A tryptophan projecting from a helix was the most distinctive residue of the site examined on the bacterial ATP-dependent Clp protease adaptor ClpS. Near it lay a histidine, a phenylalanine and a loop rich in acidic and amide side chains. The binder was a nanobody (VHH). All structures and outcomes described here were model predictions, and experiments might show different effects on binding.

Target sequence: MSTQTQEVLELEVVETLEKNIVVFNDEVNTFDHVIDTFVSILKHSEHQAEQCAWIIHTKGKCKVKNGTYEDLEPLCTAILDSGINAEIQ

Starting nanobody: QVQLVESGGSLVQPGGSLRLSCAASGRTLSDYIVGWFRQAPGKEREFVAAILVRAGFTNYADSAKGRFTLSRDNTKNTVYLQMNSLKPDDTAVYYCAARKPNLYVLKPESYDYWGQGTQVTVSS

The predicted pose of the binder on its target:
């Protein structure tokens, strides 16, 4: 098996295992609520969570956590239960 | 309850620099997002730049990136827009505006408090 073929397979495996929680903007959630949610659920530092809130505000969305679907699903559900618009992509 | 006053607008030659100021009274800007917007004759008001004053995070419109820089002086309750490499297309009335931080997008209609504007004219 050529070196190039093995490298392509390794990259494809990494891409299929890696998912992200993406959070979207809305007109109702305050930065403080979003910050508290990301710190408690995602274990962000306050600075990291505030930076994510800024990106959501300015760009409309932000990738806030990466991992496998199994790891992310309960976190994404908790974020949705907090009233914040999120999905796994 | 926040009153905003812009200053620093003037006539400059292309390639010149200006610093605009947005001074606030009534409440500290540290609780706000401050945005700069501009309006040229016959055009809609457009976003230029914004700063989350508490954290110092900034965002710039494409037309401003690399040429304009936001900063703040919390002791003077003031935000500054340093404008370098000015072009005739930058000619406009510049407004500062403030809003409380939430997840809503950077558009003029989302800002609660507005200054009266300061004229910037770039011509040879």
């Amino acid at each position: 098996m050529s070196t190039q073929t093995q490298e392509v397979l390794e990259l494809e495996v990494v891409e299929t295992l890696e998912k992200n929680i993406v959070v979207f903007n809305d007109e109702v959630n305050t930065f403080d609520h979003v910050i508290d949610t990301f710190v408690s659920i995602l274990k962000h530092s306050e600075h990291q969570a505030e930076q994510c809130a800024w990106i959501i505000h300015t760009k409309g969305k932000c990738k806030v956590k990466n991992g496998t679907y199994e790891d992310l699903e309960p976190l994404c559900t908790a974020i949705l239960d907090s009233g914040i618009n999120a999905e796994i992509q | 309850q926040v009153q905003l006053v812009e200053s620093g607008g003037s006539l400059v030659q292309p390639g010149g620099s200006l610093r605009l100021s947005c001074a606030a009274s009534g409440r500290t800007l540290s609780d706000y997002i401050v945005g700069w917007f501009r309006q040229a004759p016959g055009k809609e008001r457009e976003f230029v730049a914004a700063i989350l004053v508490r954290a110092g995070f900034t965002n710039y419109a494409d037309s401003a990136k690399g040429r304009f820089t936001l900063s703040r002086d919390n002791t003077k309750n003031t935000v500054y827009l340093q404008m370098n490499s000015l072009k005739p297309d930058d000619t406009a009335v510049y407004y500062c505006a403030a809003r409380k931080p939430n997840l809503y997008v950077l558009k003029p209609e989302s800002y609660d408090y507005w200054g009266q504007g300061t004229q910037v004219t770039v011509s040879s």

Residues were numbered sequentially along each chain, without an antibody numbering scheme. In the starting model, the binder's CDR1 and CDR2 gathered around target Trp54, while CDR3 ran between target His57 and the stretch from Asn25 to Phe31. Each step made one or two replacements in the running best and was judged against it.

The first step, Tyr104Gln in CDR3, outperformed the starting design in silico. The tyrosine had rested against target Glu27 and hydrogen-bonded to it. Glutamine lost that bond but kept the packing, along with the backbone hydrogen bonds to target Asp26 and His57. The contacts therefore offered no clear reason for the gain. Gln104 was carried forward.

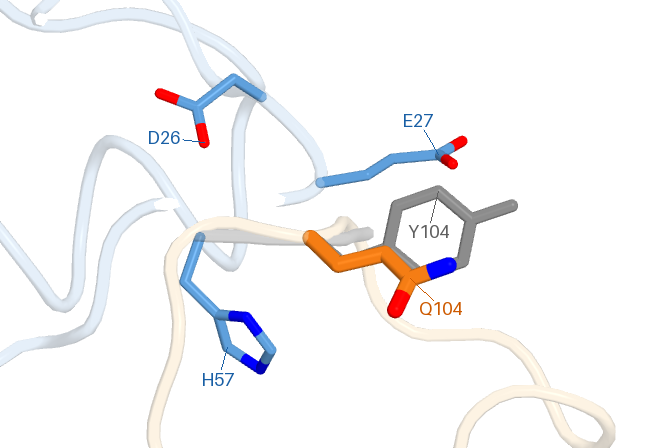
Tyr104Gln with target Asp26, Glu27 and His57, showing the old side chain in gray, the new in orange and target residues in blue. The close-ups each come from a single predicted structure, whose polar contacts are dashed; some don't hold up in repeat predictions, and the text doesn't count them.

Asn102Ser, in the same loop, scored below the running best. Both residues made a backbone hydrogen bond to target His57, so the cost of the shorter side chain could not be traced to a lost contact.

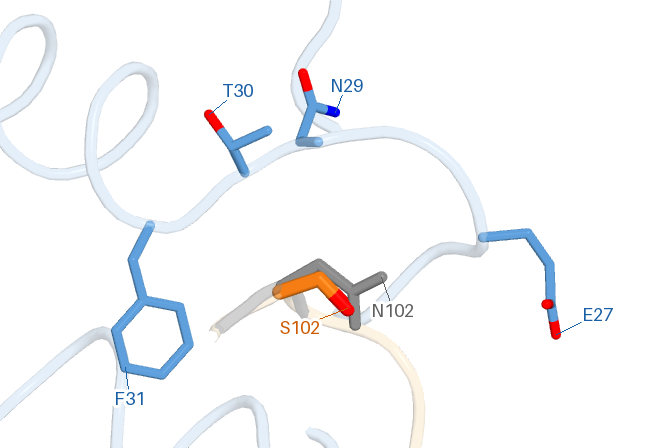
Asn102Ser with target Glu27, Asn29, Thr30 and Phe31.

Pairing Asn102Ser with Leu103Met underperformed by a wide margin in silico, and the nanobody could no longer be placed reliably on the target. Binder Leu103 had nestled among target Phe31, Val34, Ala53 and Ile56, bordered by Asn25, Asp26 and Asn29. Methionine is also hydrophobic, but its longer, unbranched chain may have fitted this pocket poorly. Since the serine alone had cost less, the methionine probably added to the loss.

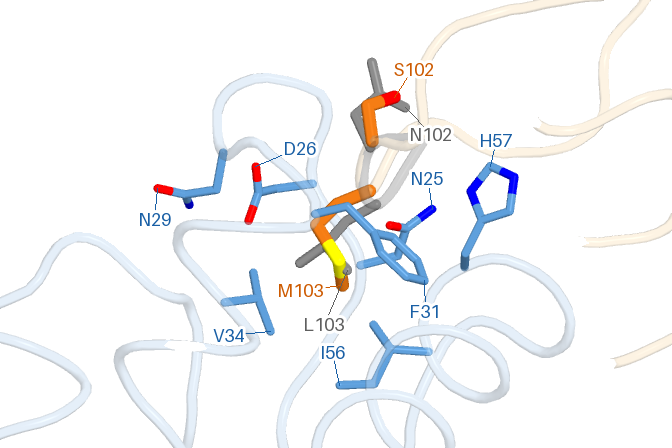
Asn102Ser and Leu103Met with target Asn29, Phe31, Val34, Ile56 and His57.

Arg54Gly in CDR2 scored far below the running best. The arginine had formed salt bridges with target Asp32 and Glu50, and no dependable complex was predicted without it. Glycine offers no charge to these carboxylates and also loosens the backbone, and either effect could have contributed.

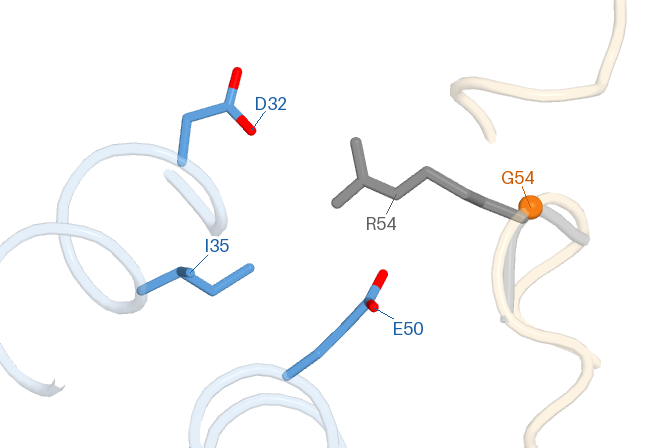
Arg54Gly with target Asp32, Ile35 and Glu50.

With Leu106Ala in CDR3, the design scored about level with the running best, which stayed in place. Leucine had lain against target His57 and Thr58, whereas alanine only grazed His57. Hydrophobic bulk at this position apparently contributed little.

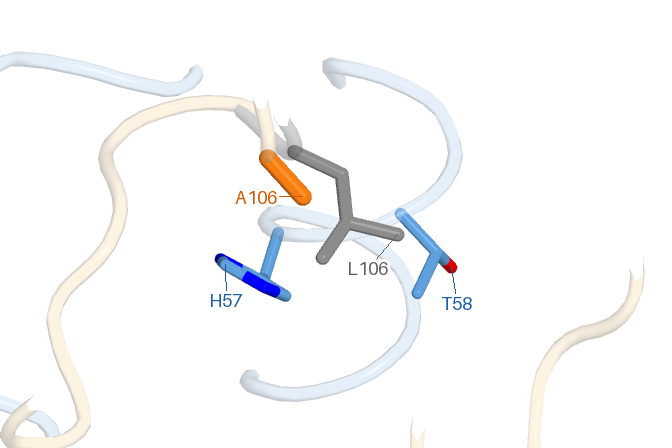
Leu106Ala with target His57 and Thr58.

Asn102Tyr made no appreciable difference in silico and was not kept. The ring added packing against target Val28 and Thr30 while the backbone bond to target His57 persisted, so a larger contact surface did not by itself improve predicted binding.

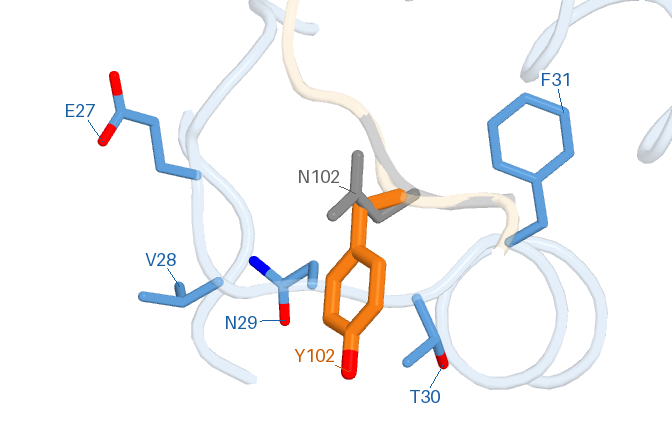
Asn102Tyr with target Glu27, Val28, Asn29, Thr30 and Phe31.

The step combining Ala50Gly in CDR2 with Asn102Gln underperformed in silico. Binder position 50 only brushed target Trp54 before and after, and glutamine preserved the backbone bond to target His57. Elsewhere, binder Val105 lost its packing against target Asn25. That loss, or extra flexibility from the glycine, might have mattered, but neither replacement was tested alone.

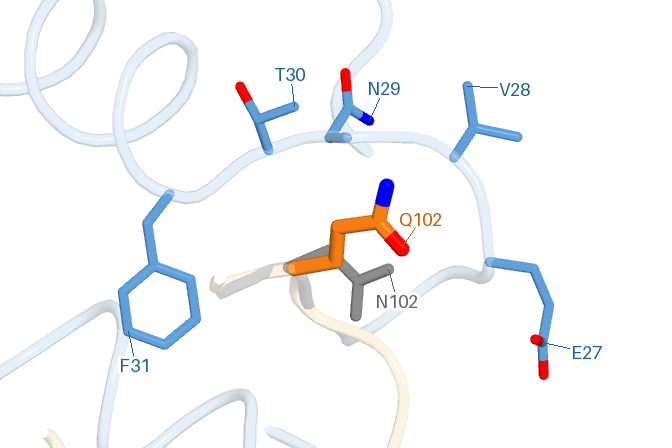
Asn102Gln with target Glu27, Val28, Asn29, Thr30 and Phe31.

Leu103Ile scored below the running best. Isoleucine retained the main-chain hydrogen bond with target Asn29 and most of the leucine's packing, but did not reach target Ala53. Because the two residues are isomers, the result pointed to shape: a branch next to the backbone seemed to suit the pocket less well than one farther out.

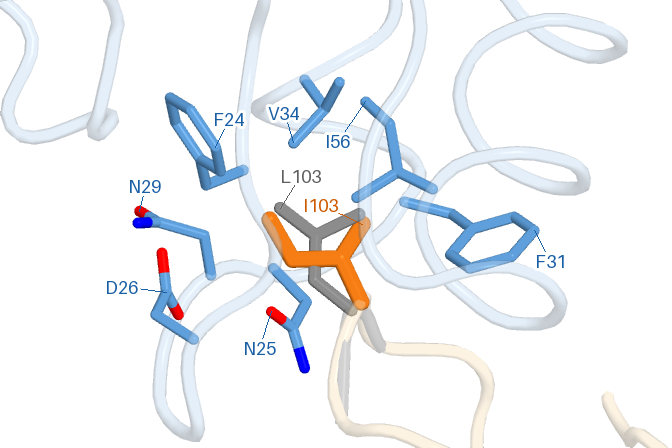
Leu103Ile with target Phe24, Asn25, Asp26, Asn29, Phe31, Val34 and Ile56.

Together, Asn102Ser and Gln104Phe underperformed the running best in silico. Serine kept the backbone bond to target His57, and phenylalanine reproduced the glutamine's packing on target Glu27 and its backbone bonds to target Asp26 and His57. The serine alone had given a similar decline, leaving no evidence of a separate effect from the ring.

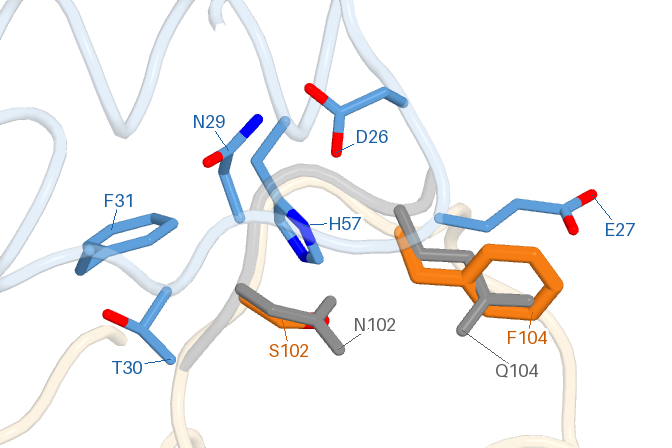
Asn102Ser and Gln104Phe with target Asp26, Glu27, Thr30 and His57.

Leu106Glu scored above the running best and was adopted. Glutamate still lay against target His57 and now hydrogen-bonded to it, although the leucine's contact with target Thr58 disappeared, as did the packing of binder Val105 on target Asn25. A carboxylate can accept a hydrogen bond from a histidine ring. As alanine here had changed little, the gain more plausibly came from this polar partnership than from removing the leucine.

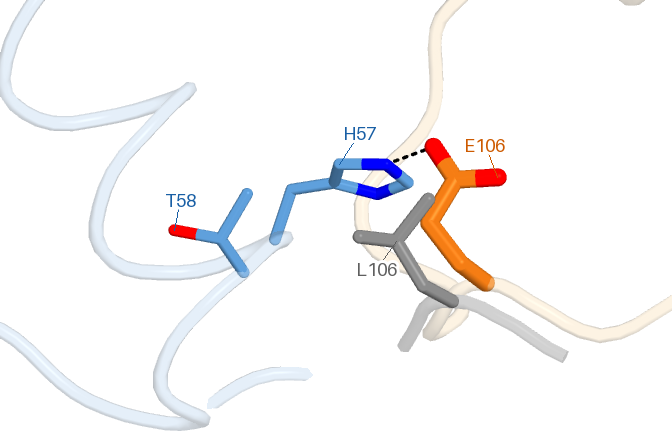
Leu106Glu with target His57 and Thr58.

Thr58Ala in CDR2, made with Asn102Arg, roughly matched the running best in silico and was set aside. Binder Thr58 had made a backbone hydrogen bond to target Trp54, which the alanine scarcely contacted. Arginine kept the backbone bond to target His57 and added packing on target Thr30, while binder Leu103 lost its packing on target Asp26. These changes may have cancelled, or each may have been minor.

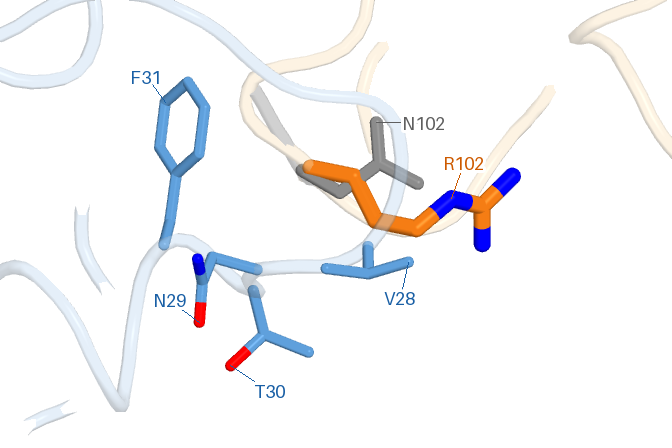
Asn102Arg with target Val28, Asn29, Thr30 and Phe31.

The design carrying Leu52Thr and Leu103Val scored far below the running best and yielded no trustworthy binding geometry. Leu52, in the binder's CDR2, had sat against target Phe31, Glu50 and Trp54, and binder Leu103 had also touched Phe31. Both replacements put shorter, β-branched side chains against this largely hydrophobic surface and probably left it underfilled, though their shares of the loss could not be separated.

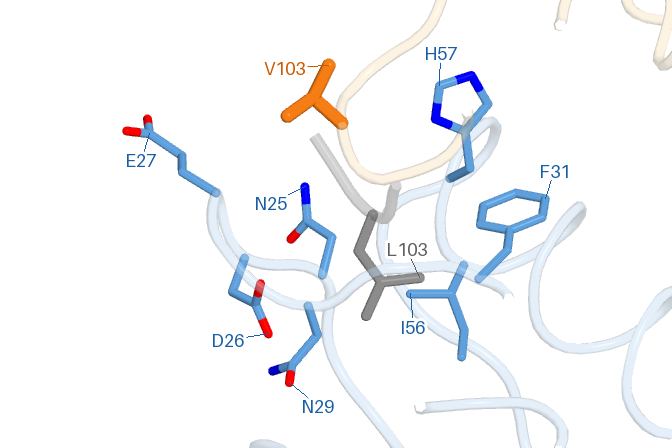
Leu103Val, laid onto the earlier design's pose, with target Asn25, Asp26, Asn29, Phe31 and Ile56.

Asn102Ser combined with Val105Lys in CDR3 outperformed the running best in silico, and both were carried forward. Serine kept the backbone bond to target His57, and lysine, like the valine, only skimmed target Asn25 and His57. Elsewhere, binder Gln104 gained a hydrogen bond to target Glu27, and binder Arg54 lost its salt bridge to target Asp32. A positive charge near the acidic target loop may have helped, but the lysine was never tried alone. The gain thus belonged to the pair, even though serine had been unfavorable in an earlier background.

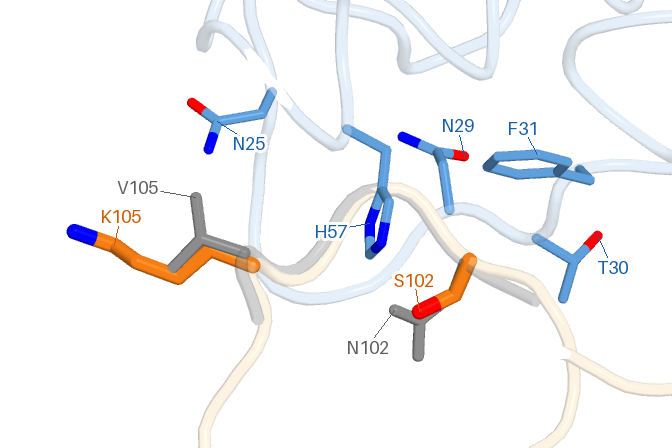
Asn102Ser and Val105Lys with target Asn25, Asn29, Thr30, Phe31 and His57.

Asn59Ile in CDR2 underperformed in silico. Both side chains rested on target Trp54 and Thr58, so the contacts did not account for the difference. A small polar amide may have suited this edge of the site better than a branched hydrocarbon.

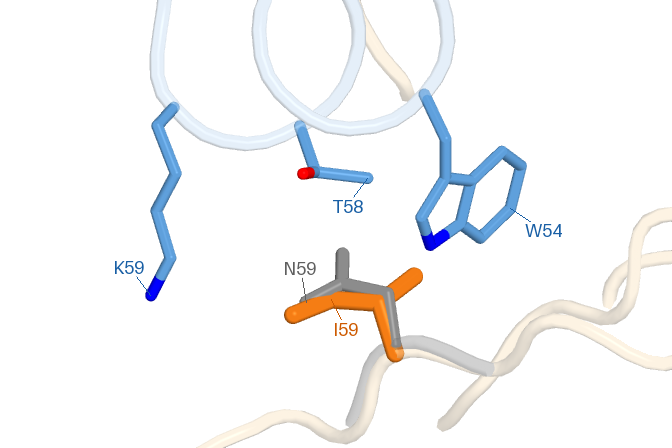
Asn59Ile with target Trp54, Thr58 and Lys59.

Phe57Leu, also in CDR2, scored on a par with the running best and was not retained. The phenylalanine had spanned target His47, Glu50, Gln51 and Trp54, while leucine reached only Gln51 and Trp54. Hydrophobic cover of that part of the helix appeared to be sufficient.

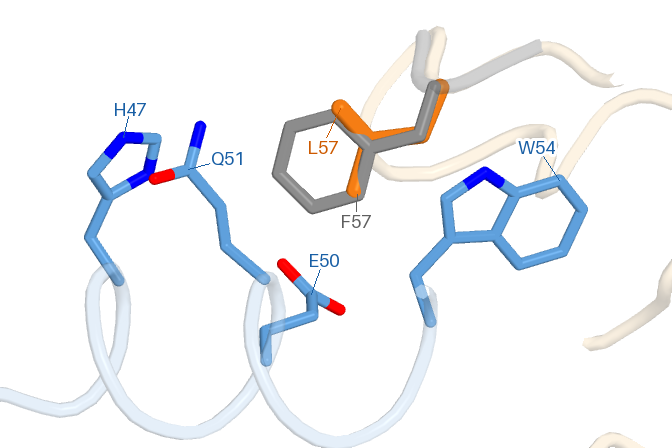
Phe57Leu with target His47, Glu50, Gln51 and Trp54.

Ile33Leu in CDR1, together with Leu52Pro, underperformed heavily in silico, leaving the nanobody's placement uncertain. Binder Ile33 had packed against target Trp54 and His57, and binder Leu52 had bridged target Phe31 and Trp54. Proline restricts the backbone and might have distorted CDR2, while leucine might have altered the fit at position 33. Neither explanation was isolated.

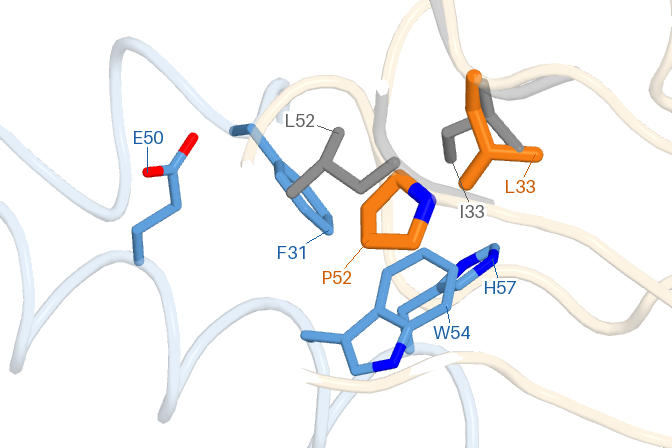
Ile33Leu and Leu52Pro, laid onto the earlier design's pose, with target Phe31, Glu50, Trp54 and His57.

Gln104Tyr, which restored the starting residue, scored about the same as the running best, and glutamine stayed. Tyrosine exchanged the hydrogen bond to target Glu27 for packing and preserved the backbone bonds to target Asp26 and His57. The advantage of glutamine in the first step therefore seemed to depend on the surrounding sequence.

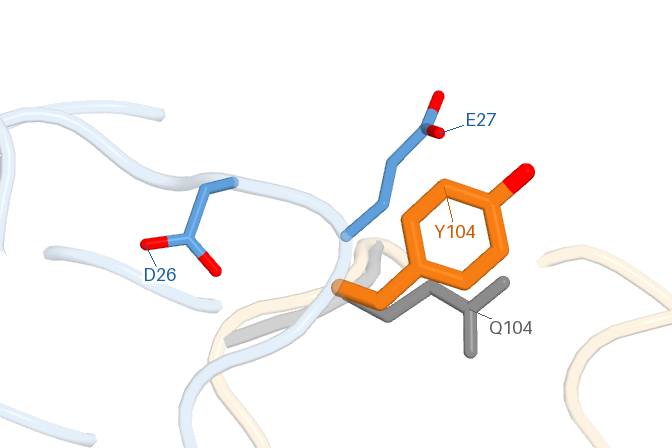
Gln104Tyr with target Asp26 and Glu27.

With Ile33Asn and Leu103Arg, the design scored far below the running best, and no credible complex emerged. Asparagine put a polar group where isoleucine had covered target Trp54 and His57. Arginine brought a long, charged chain to the pocket formed by target Phe31, Val34 and Ile56. Burying polar or charged groups without partners is costly, so either replacement could have been responsible.

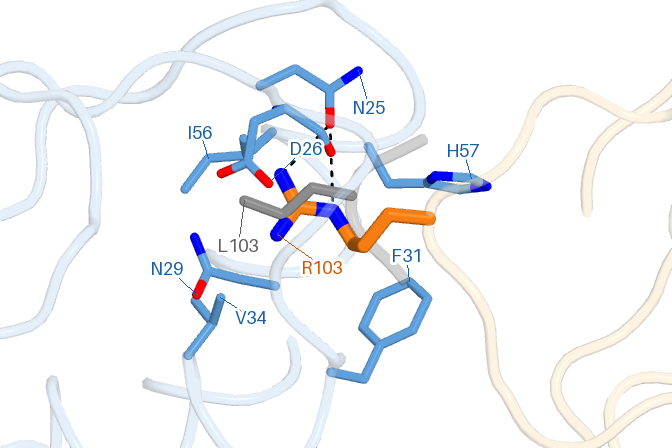
Leu103Arg with target Asn25, Asp26, Asn29, Phe31, Val34, Ile56 and His57.

Thr58Tyr with Pro101Val greatly underperformed in silico and gave no reliably docked structure. Pro101, in the binder's CDR3, had leaned on target Phe31 and shared a main-chain hydrogen bond with it, while binder Thr58 had made its backbone bond to target Trp54. Losing the proline may have relaxed a useful loop conformation, or the tyrosine may have crowded the interface.

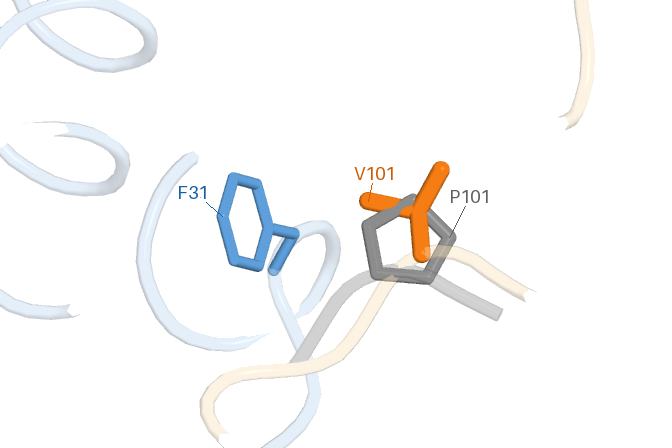
Pro101Val with target Phe31.

The best design overall carried Asn102Ser, Tyr104Gln, Val105Lys and Leu106Glu, all in CDR3. It scored far above the starting nanobody, and its interface was predicted with confidence.

Final nanobody: QVQLVESGGSLVQPGGSLRLSCAASGRTLSDYIVGWFRQAPGKEREFVAAILVRAGFTNYADSAKGRFTLSRDNTKNTVYLQMNSLKPDDTAVYYCAARKPSLQKEKPESYDYWGQGTQVTVSS

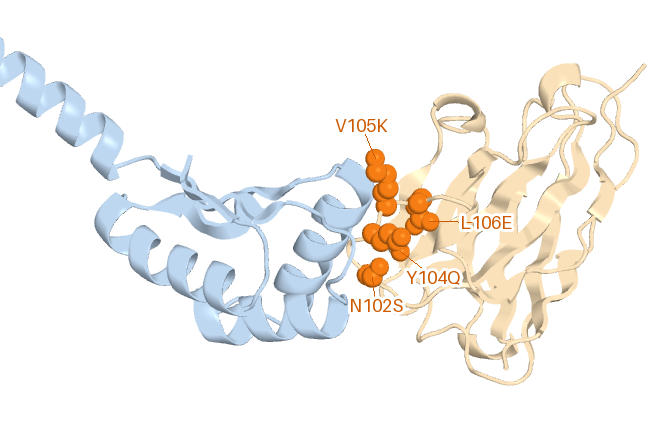
The whole final complex, with the target in pale blue, the binder in pale orange and side chains that differ from the start as orange spheres.

Taken together, the predictions favored a binder with a closely fitted hydrophobic center. Leucine was preferred at binder position 103, in the pocket of target Phe31, Val34 and Ile56, where even isoleucine fell short. Arg54 was favored opposite target Glu50. Binder Ile33, Leu52 and Pro101 covered target Trp54, His57 and Phe31, although the evidence for keeping them came only from paired replacements. Nearby, binder position 57 accepted phenylalanine or leucine, and position 59 did better with asparagine than with isoleucine.

Around that center, the predictions favored a polar CDR3 that preserved its backbone hydrogen bonds to target Asp26, Asn29, Phe31 and His57. This meant glutamate at binder position 106 to pair with target His57, serine at 102 when accompanied by lysine at 105, and glutamine at 104, where tyrosine did about as well in the final background. They gave no reward for simply adding bulk at 102, and they weighed against stripping away the side chain of binder Arg54 or shortening, reshaping or charging the residues of the hydrophobic center.